The target is Ethyl tert-butyl ether degradation EthD, from Spongiibacteraceae.

Target sequence: MIKVSLMYPYSPDGKFDHEYYKNRHLPLIQEKMGRSCLKYTIDRGVCGDAPNTNPLYIACCHIYSDSIESFYAGFGPRRREIIADVIHYTNISPQMQISDVV

Starting nanobody, numbered sequentially along the chain: QVQLQESGGGLVQPGGSLRLSCAASGSTISSDWVGWYRQAPGKQREQVATIYPFDVTNYADSVKGRFTISRDNAKNTVYLQMNSLKPEDTAVYYCNALKPLSYLDEEESWGQGTQVTVSS

Here is the predicted structure of the unmutated complex.
């Protein structure tokens, strides 16, 4: 099983609509990817390494797939539709990492 | 920018085979999302086959089992092997490469196209 992490860096000028992300964007990803998206989780940034610091990421999501191959099979054909929705919730470019779940 | 050149099109009888080549120059396409698209007269351009990272492939239903997309990274080239060709496969075939720069950004390149004609 693999996990695809999309992590939106905190910035002073960053805008992020957490309600839209949770209620519209991730459900859209699930719809477009179908069975290739086994599940997803969403994180809202709280703080960094110390309690009174800004978080490193204002928001993250984690998309779980059986394999890297399964992820690209679901995401590849639908990428343009998915990324076209991003402007509705943020002006931040996410960082992406693919990881094995061990 | 990557430059794409298709070749291998031509006239073939029904049931015949052709192999299309998409040779890339200017940069490598080994990690790009590379696809074959086709457009028949009076129709919209449609996806035929795409190869993604890790050689993940996707095919239109109308070509599954007959067409095979593959990649030769040493030659910086993507191929479309077309078997059991039908008159309905007649179209201009275009190579497309999407080079991801980030999650949200890409560079897209199209070839000029190669004609495939399937007729008796």
């Amino acid at each position: 099983m693999i996990k695809v992490s999309l992590m939106y860096p905190y910035s002073p000028d960053g805008k992020f609509d957490h309600e839209y992300y949770k209620n519209r964007h991730l459900p859209l990803i699930q719809e477009k990817m179908g069975r290739s998206c086994l599940k997803y989780t969403i994180d809202r940034g709280v703080c960094g390494d110390a309690p009174n610091t800004n978080p490193l990421y204002i928001a993250c999501c984690h998309i779980y797939s059986d394999s890297i191959e399964s992820f690209y099979a679901g995401f590849g054909p639908r990428r343009r539709e998915i990324i076209a929705d991003v402007i509705h919730y943020t002006n931040i470019s996410p960082q992406m990492q693919i990881s094995d779940v061990v | 920018q990557v430059q794409l050149q298709e070749s291998g099109g031509g006239l073939v009888q029904p049931g015949g085979s052709l192999r299309l080549s998409c040779a890339a120059s200017g940069s490598t396409i080994s990690s790009d999302w590379v696809g074959w698209y086709r457009q028949a007269p009076g129709k919209q351009r449609e996806q035929v086959a795409t190869i993604y990272p890790f050689d993940v492939t996707n095919y239109a239903d109308s070509v599954k089992g007959r067409f095979t997309i593959s990649r030769d990274n040493a030659k910086n080239t993507v191929y479309l092997q077309m078997n059991s060709l039908k008159p309905e496969d007649t179209a201009v075939y275009y190579c497309n490469a999407l080079k991801p720069l980030s999650y949200l950004d890409e560079e897209e390149s199209w070839g000029q196209g190669t004609q495939v004609t399937v007729s008796s």

All structures and outcomes described here are computed predictions, and none has been measured.

The first mutant, Y52→S in the binder's CDR2, ranks far lower than the starting design, which serves as the reference. The tyrosine lies against the target's G76 and P77, whereas with serine the model finds no reliable binding pose. A broad ring probably suits this glycine-proline surface in a way that a small polar side chain cannot.

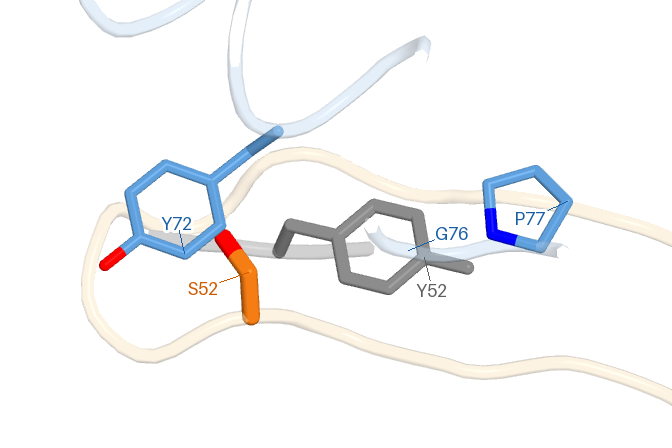
Y52→S near target Y72, G76 and P77, with the old side chain gray, the new one orange and target residues blue. Here and below, any dashes link polar atoms that lie close in one sampled model; the text follows the consensus of the predictions, so the two can differ.

D105→G, in CDR3, is predicted to diminish binding. The aspartate only grazes the target's R79, and glycine makes no lasting contact. The binder's neighboring L104 also loses target P94, so the added backbone flexibility may unsettle the loop.

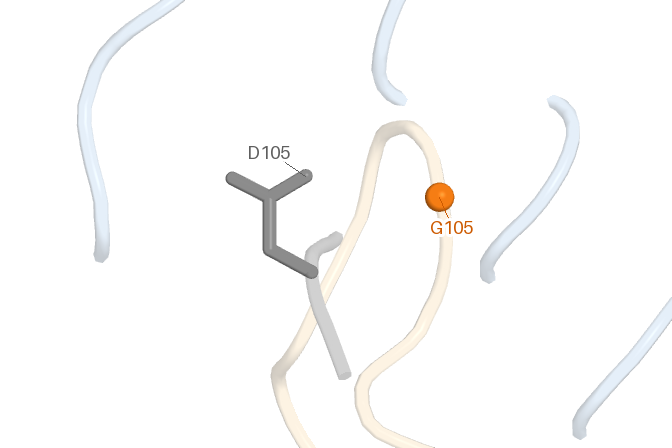
D105→G, with the old binder laid onto the new pose and no target residue close enough to draw.

With P53→Y + V56→E in CDR2, predicted affinity is much lower. Tyrosine keeps the proline's contact with target Y72, but the binder's F54 loses that residue, while its D105 gains a backbone hydrogen bond to target R79. V56 touches the target's E69, Y72 and A73, and glutamate retains only A73. Repulsion from E69 is plausible, though either edit could be responsible.

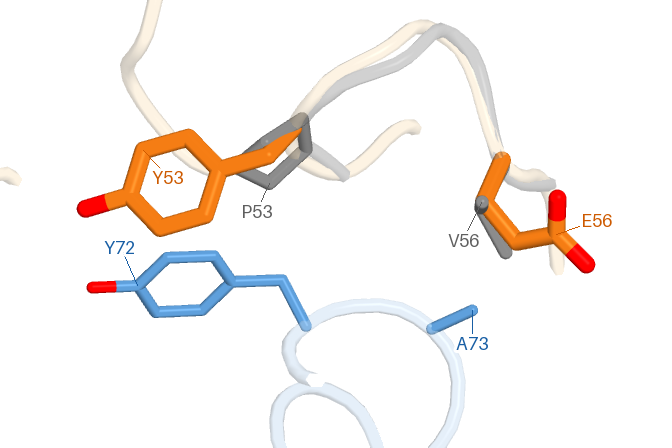
P53→Y + V56→E near target Y72 and A73, with the old binder laid onto the new pose.

The CDR3 mutant L104→F ranks lower. Both side chains meet the target's I83, V86, S93 and P94, and the binder's N58 even picks up target P77. The contacts do not explain the drop, although a flat ring may fit this largely nonpolar patch less well than leucine.

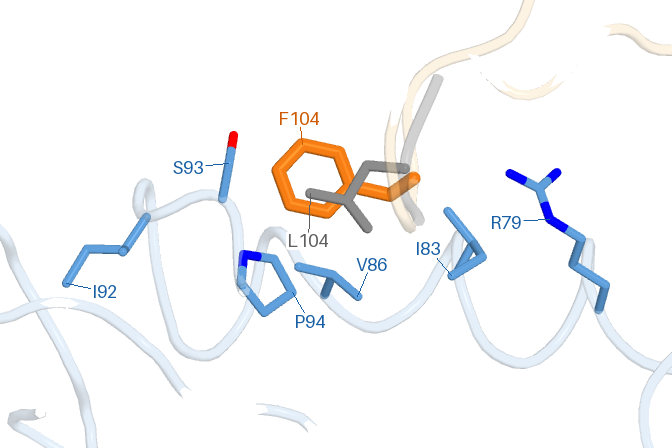
L104→F among target R79, I83, V86, I92, S93 and P94.

Predicted affinity is higher for D105→E. Like aspartate, glutamate just brushes the target's R79, and the binder's N58 gains contact with target P77. That contact also appears with L104→F, so it is a weak explanation. The longer acid may simply sit more comfortably near the arginine. This mutant becomes the reference.

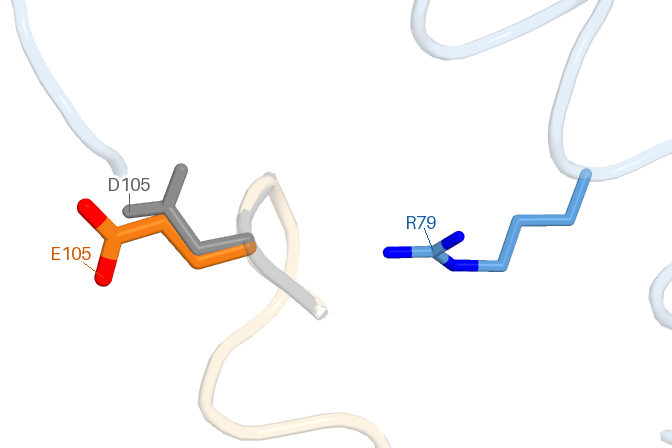
D105→E beside target R79.

P53→F ranks below the new reference. Phenylalanine touches target Y72 as proline does, but the binder's F54 is parted from Y72, just as in the mutant with tyrosine at 53. Proline's compact, rigid ring may shape CDR2 so that both residues reach the target.

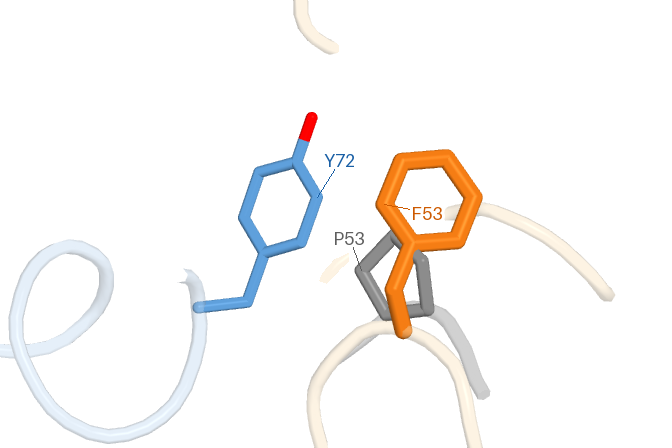
P53→F beside target Y72.

L98→F + Y103→I, both in CDR3, is predicted to diminish binding sharply. Y103 nestles among the target's L6, F75, I83, P94 and M96 and makes a backbone hydrogen bond with R79. Isoleucine instead meets target V86, T90 and N91, while position 98 trades a faint touch on R80 for contact with R79 and I83.

The whole pose shifts: the binder's Y52 gains target Y72, and CDR2 lets go of P77 and A73. Losing an aromatic anchor is a likely cause, but the edits are not separated here.

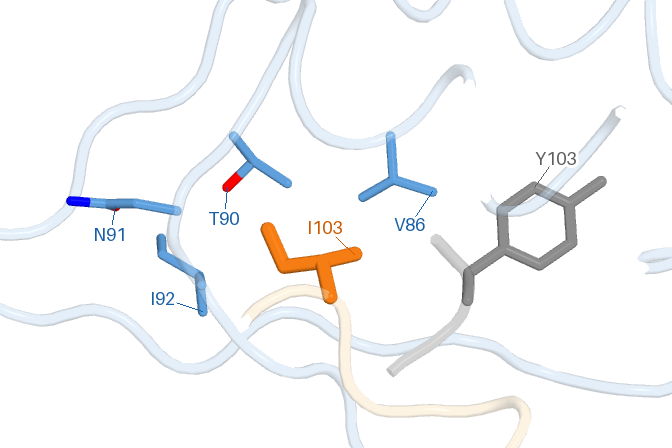
Y103→I near target V86, T90, N91 and I92, with the old binder laid onto the new pose.

L98→M leaves predicted affinity about the same. Leucine is only just within reach of target R80, while methionine rests against R79. An added contact need not bring a net gain, and the reference keeps its leucine.

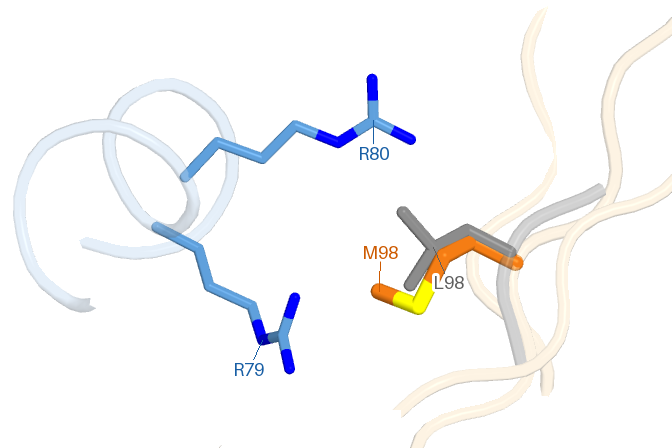
L98→M near target R79 and R80.

The mutant P53→W + V56→H ranks far lower. Histidine forms a hydrogen bond to the backbone of target E69 and still touches E69 and A73, but it gives up valine's contact with Y72. Tryptophan reaches Y72, yet the binder's F54 loses it, as with the other aromatics at 53. The new hydrogen bond apparently cannot offset the disturbed fit around this target tyrosine.

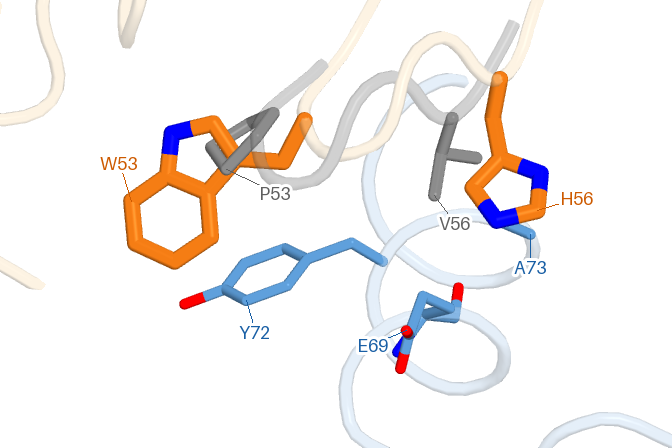
P53→W + V56→H near target E69, Y72 and A73.

P100→I, in CDR3, is predicted to boost binding. Proline has no consistent partner on the target, whereas isoleucine leans against R79. Arginine has a hydrocarbon stem beneath its charged tip, and a branched nonpolar side chain may help bury it. The edit joins D105→E in the reference.

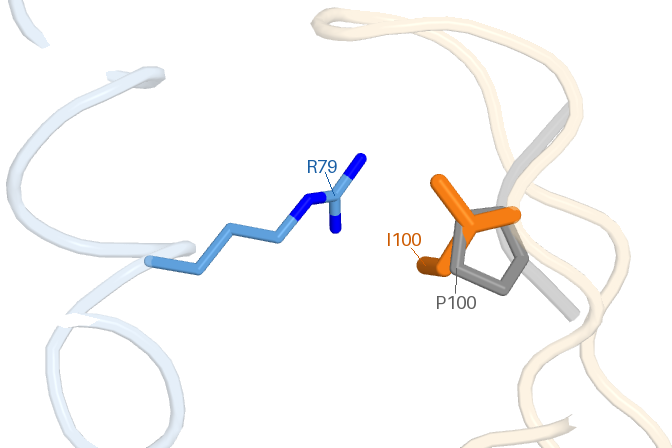
P100→I beside target R79.

F54→L + N58→Y, in CDR2, ranks about level with the reference. Position 54 keeps target I68 and exchanges Y72 for E69, while tyrosine at 58 meets P77 as asparagine does. The edits may each be neutral or may cancel, and neither is kept. The result also suggests that losing the contact between position 54 and target Y72 is not the whole explanation for the mutants at 53.

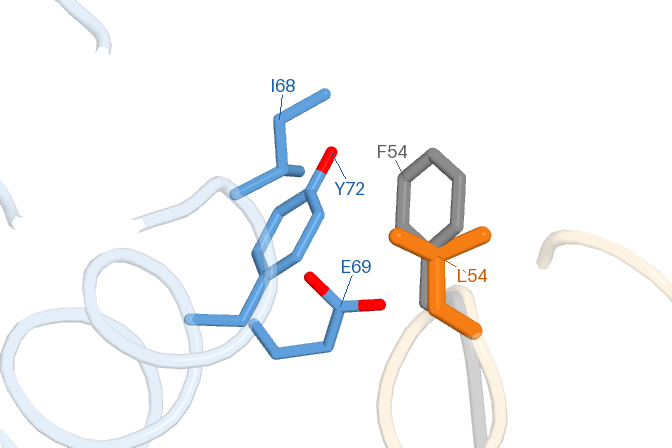
F54→L near target I68, E69 and Y72.

For Y103→D + E105→R, predicted affinity is far lower. Aspartate abandons the tyrosine's hydrophobic pocket and only skims target S93, and arginine loses the glutamate's light touch on R79. The binder's L98 gains target R79, but its I100 loses it, and its Y52 and V56 lose P77 and A73, respectively. Both edits could contribute, since an acid is poorly suited to a greasy pocket and a positive charge may be repelled by R79.

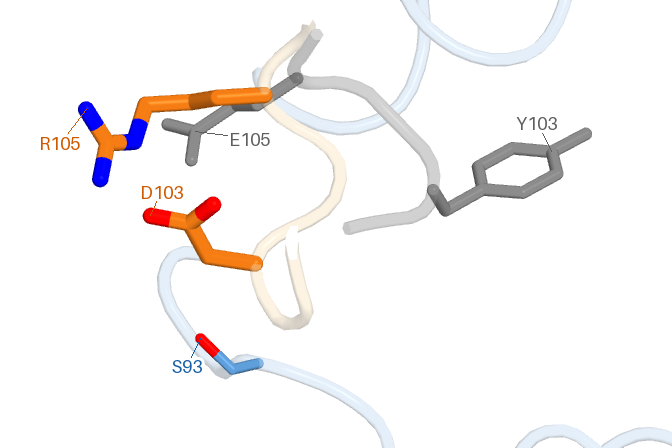
Y103→D + E105→R near target S93, with the old binder laid onto the new pose.

V56→A + E106→L ranks much lower. The CDR3 residue E106 forms salt bridges with the target's R79 and R80, whereas leucine hardly reaches R79, and the binder's I100 loses that arginine too. Alanine at 56 keeps target E69 and Y72 but falls short of A73. The missing charge pairing is a plausible cause, though its share cannot be isolated.

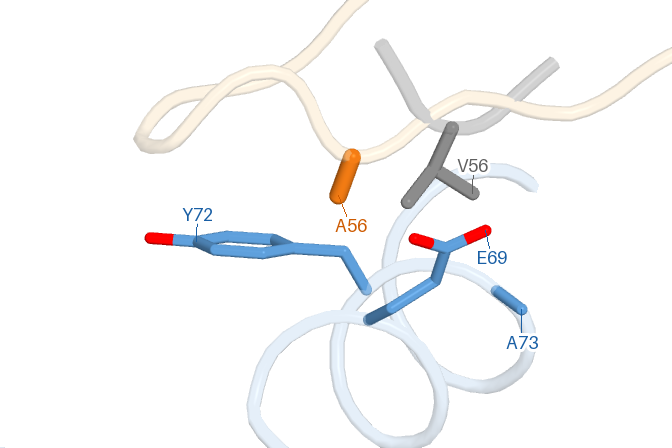
V56→A near target E69, Y72 and A73.

With F54→Y + L98→I, predicted affinity is higher. Tyrosine preserves the ring's contacts with target I68 and Y72 and adds E69, while isoleucine touches R80 more lightly than leucine does in the reference. A ring with a polar tip may suit this partly charged helix surface, but neither edit is tested alone. Both are carried into the reference.

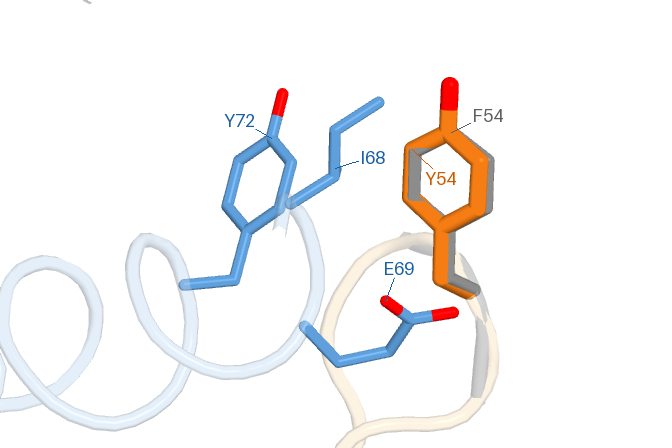
F54→Y near target I68, E69 and Y72.

L104→F, made on this updated reference, ranks lower. The contacts with target I83, V86, S93 and P94 again persist, but now the binder's Y103 loses target M96 and its Y54 loses E69. The bulkier ring may nudge other residues out of place, and leucine is preferred in both backgrounds.

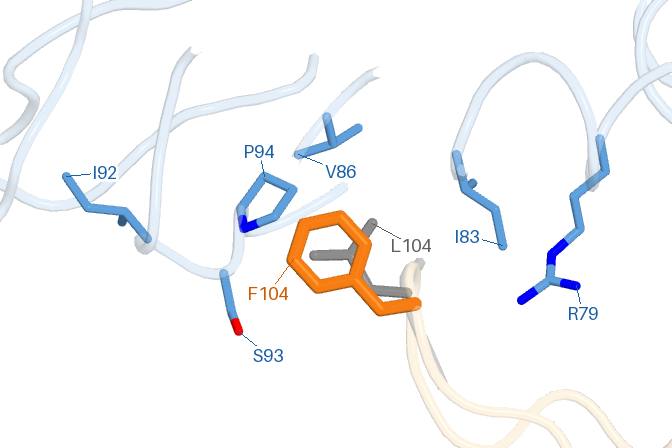
L104→F surrounded by target R79, I83, V86, I92, S93 and P94.

Y103→S is predicted to diminish binding greatly. The backbone hydrogen bond with target R79 survives, but the contacts with L6, F75, I83, P94 and M96 disappear, and the binder's L104 loses target S93. This single edit isolates position 103 and suggests that its value lies in the ring filling the pocket, consistent with the isoleucine and aspartate mutants.

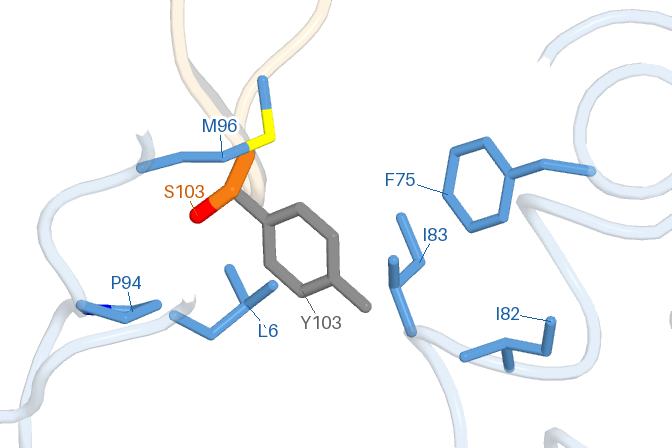
Y103→S with target L6, F75, I82, I83, P94 and M96.

The mutant Y52→H ranks far below the reference. Histidine stays against target G76 but no longer reaches P77. Together with the serine result, this suggests that the site needs a ring large enough to cover both residues.

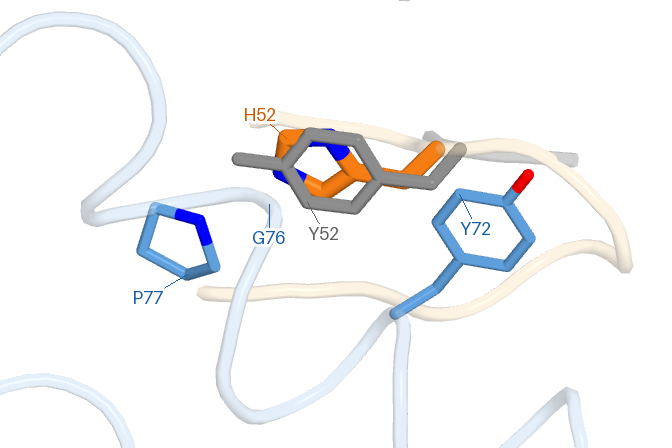
Y52→H near target Y72, G76 and P77.

I98→V makes no appreciable difference to predicted affinity. Both side chains make only glancing contact with target R80, so the extra carbon probably matters little. The reference retains isoleucine.

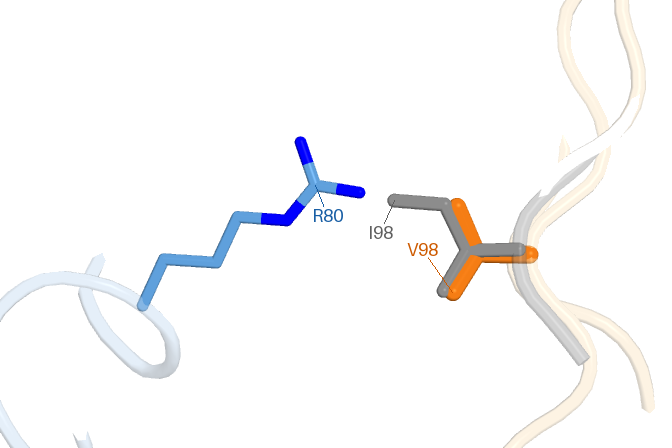
I98→V beside target R80.

The best design overall carries F54→Y + L98→I + P100→I + D105→E. It ranks far higher than the starting nanobody, and its interface is modelled with confidence.

Final sequence: QVQLQESGGGLVQPGGSLRLSCAASGSTISSDWVGWYRQAPGKQREQVATIYPYDVTNYADSVKGRFTISRDNAKNTVYLQMNSLKPEDTAVYYCNAIKILSYLEEEESWGQGTQVTVSS

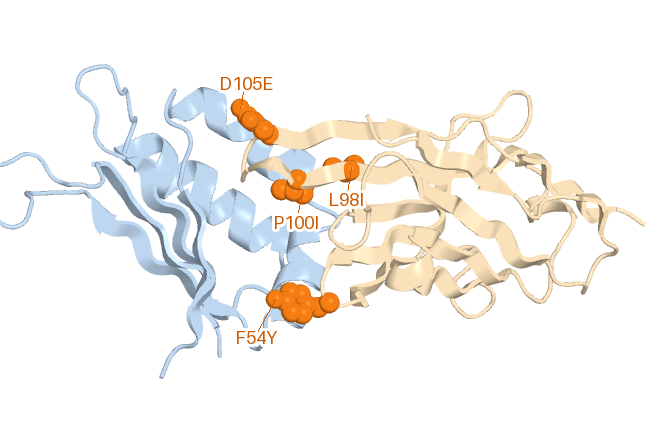
The whole final complex, with the target pale blue, the binder pale orange and the side chains that differ from the start as orange spheres.

The predictions favor a binder that keeps two tyrosines: Y103 in the pocket formed by target L6, F75, I83, P94 and M96, and Y52 across target G76 and P77. Beside Y103, leucine suits position 104 better than phenylalanine. The binder's W33 lies against target Y72, F75, G76 and R79, although it is never varied. Along the target's helical stretch from I68 to A73, the favored arrangement is proline at binder position 53, tyrosine at 54 and valine at 56, with the last two supported only by paired edits.

Around the target's R79 and R80, the predictions favor acids together with nonpolar contact: salt bridges from the binder's E106 and the untested E108, glutamate at 105, and isoleucine at 100. Position 98 tolerates several aliphatic side chains. The changes to avoid are smaller residues at 52 or 103, aromatics at 53, phenylalanine at 104, glycine at 105 and, less certainly, any loss of negative charge facing the target's arginines.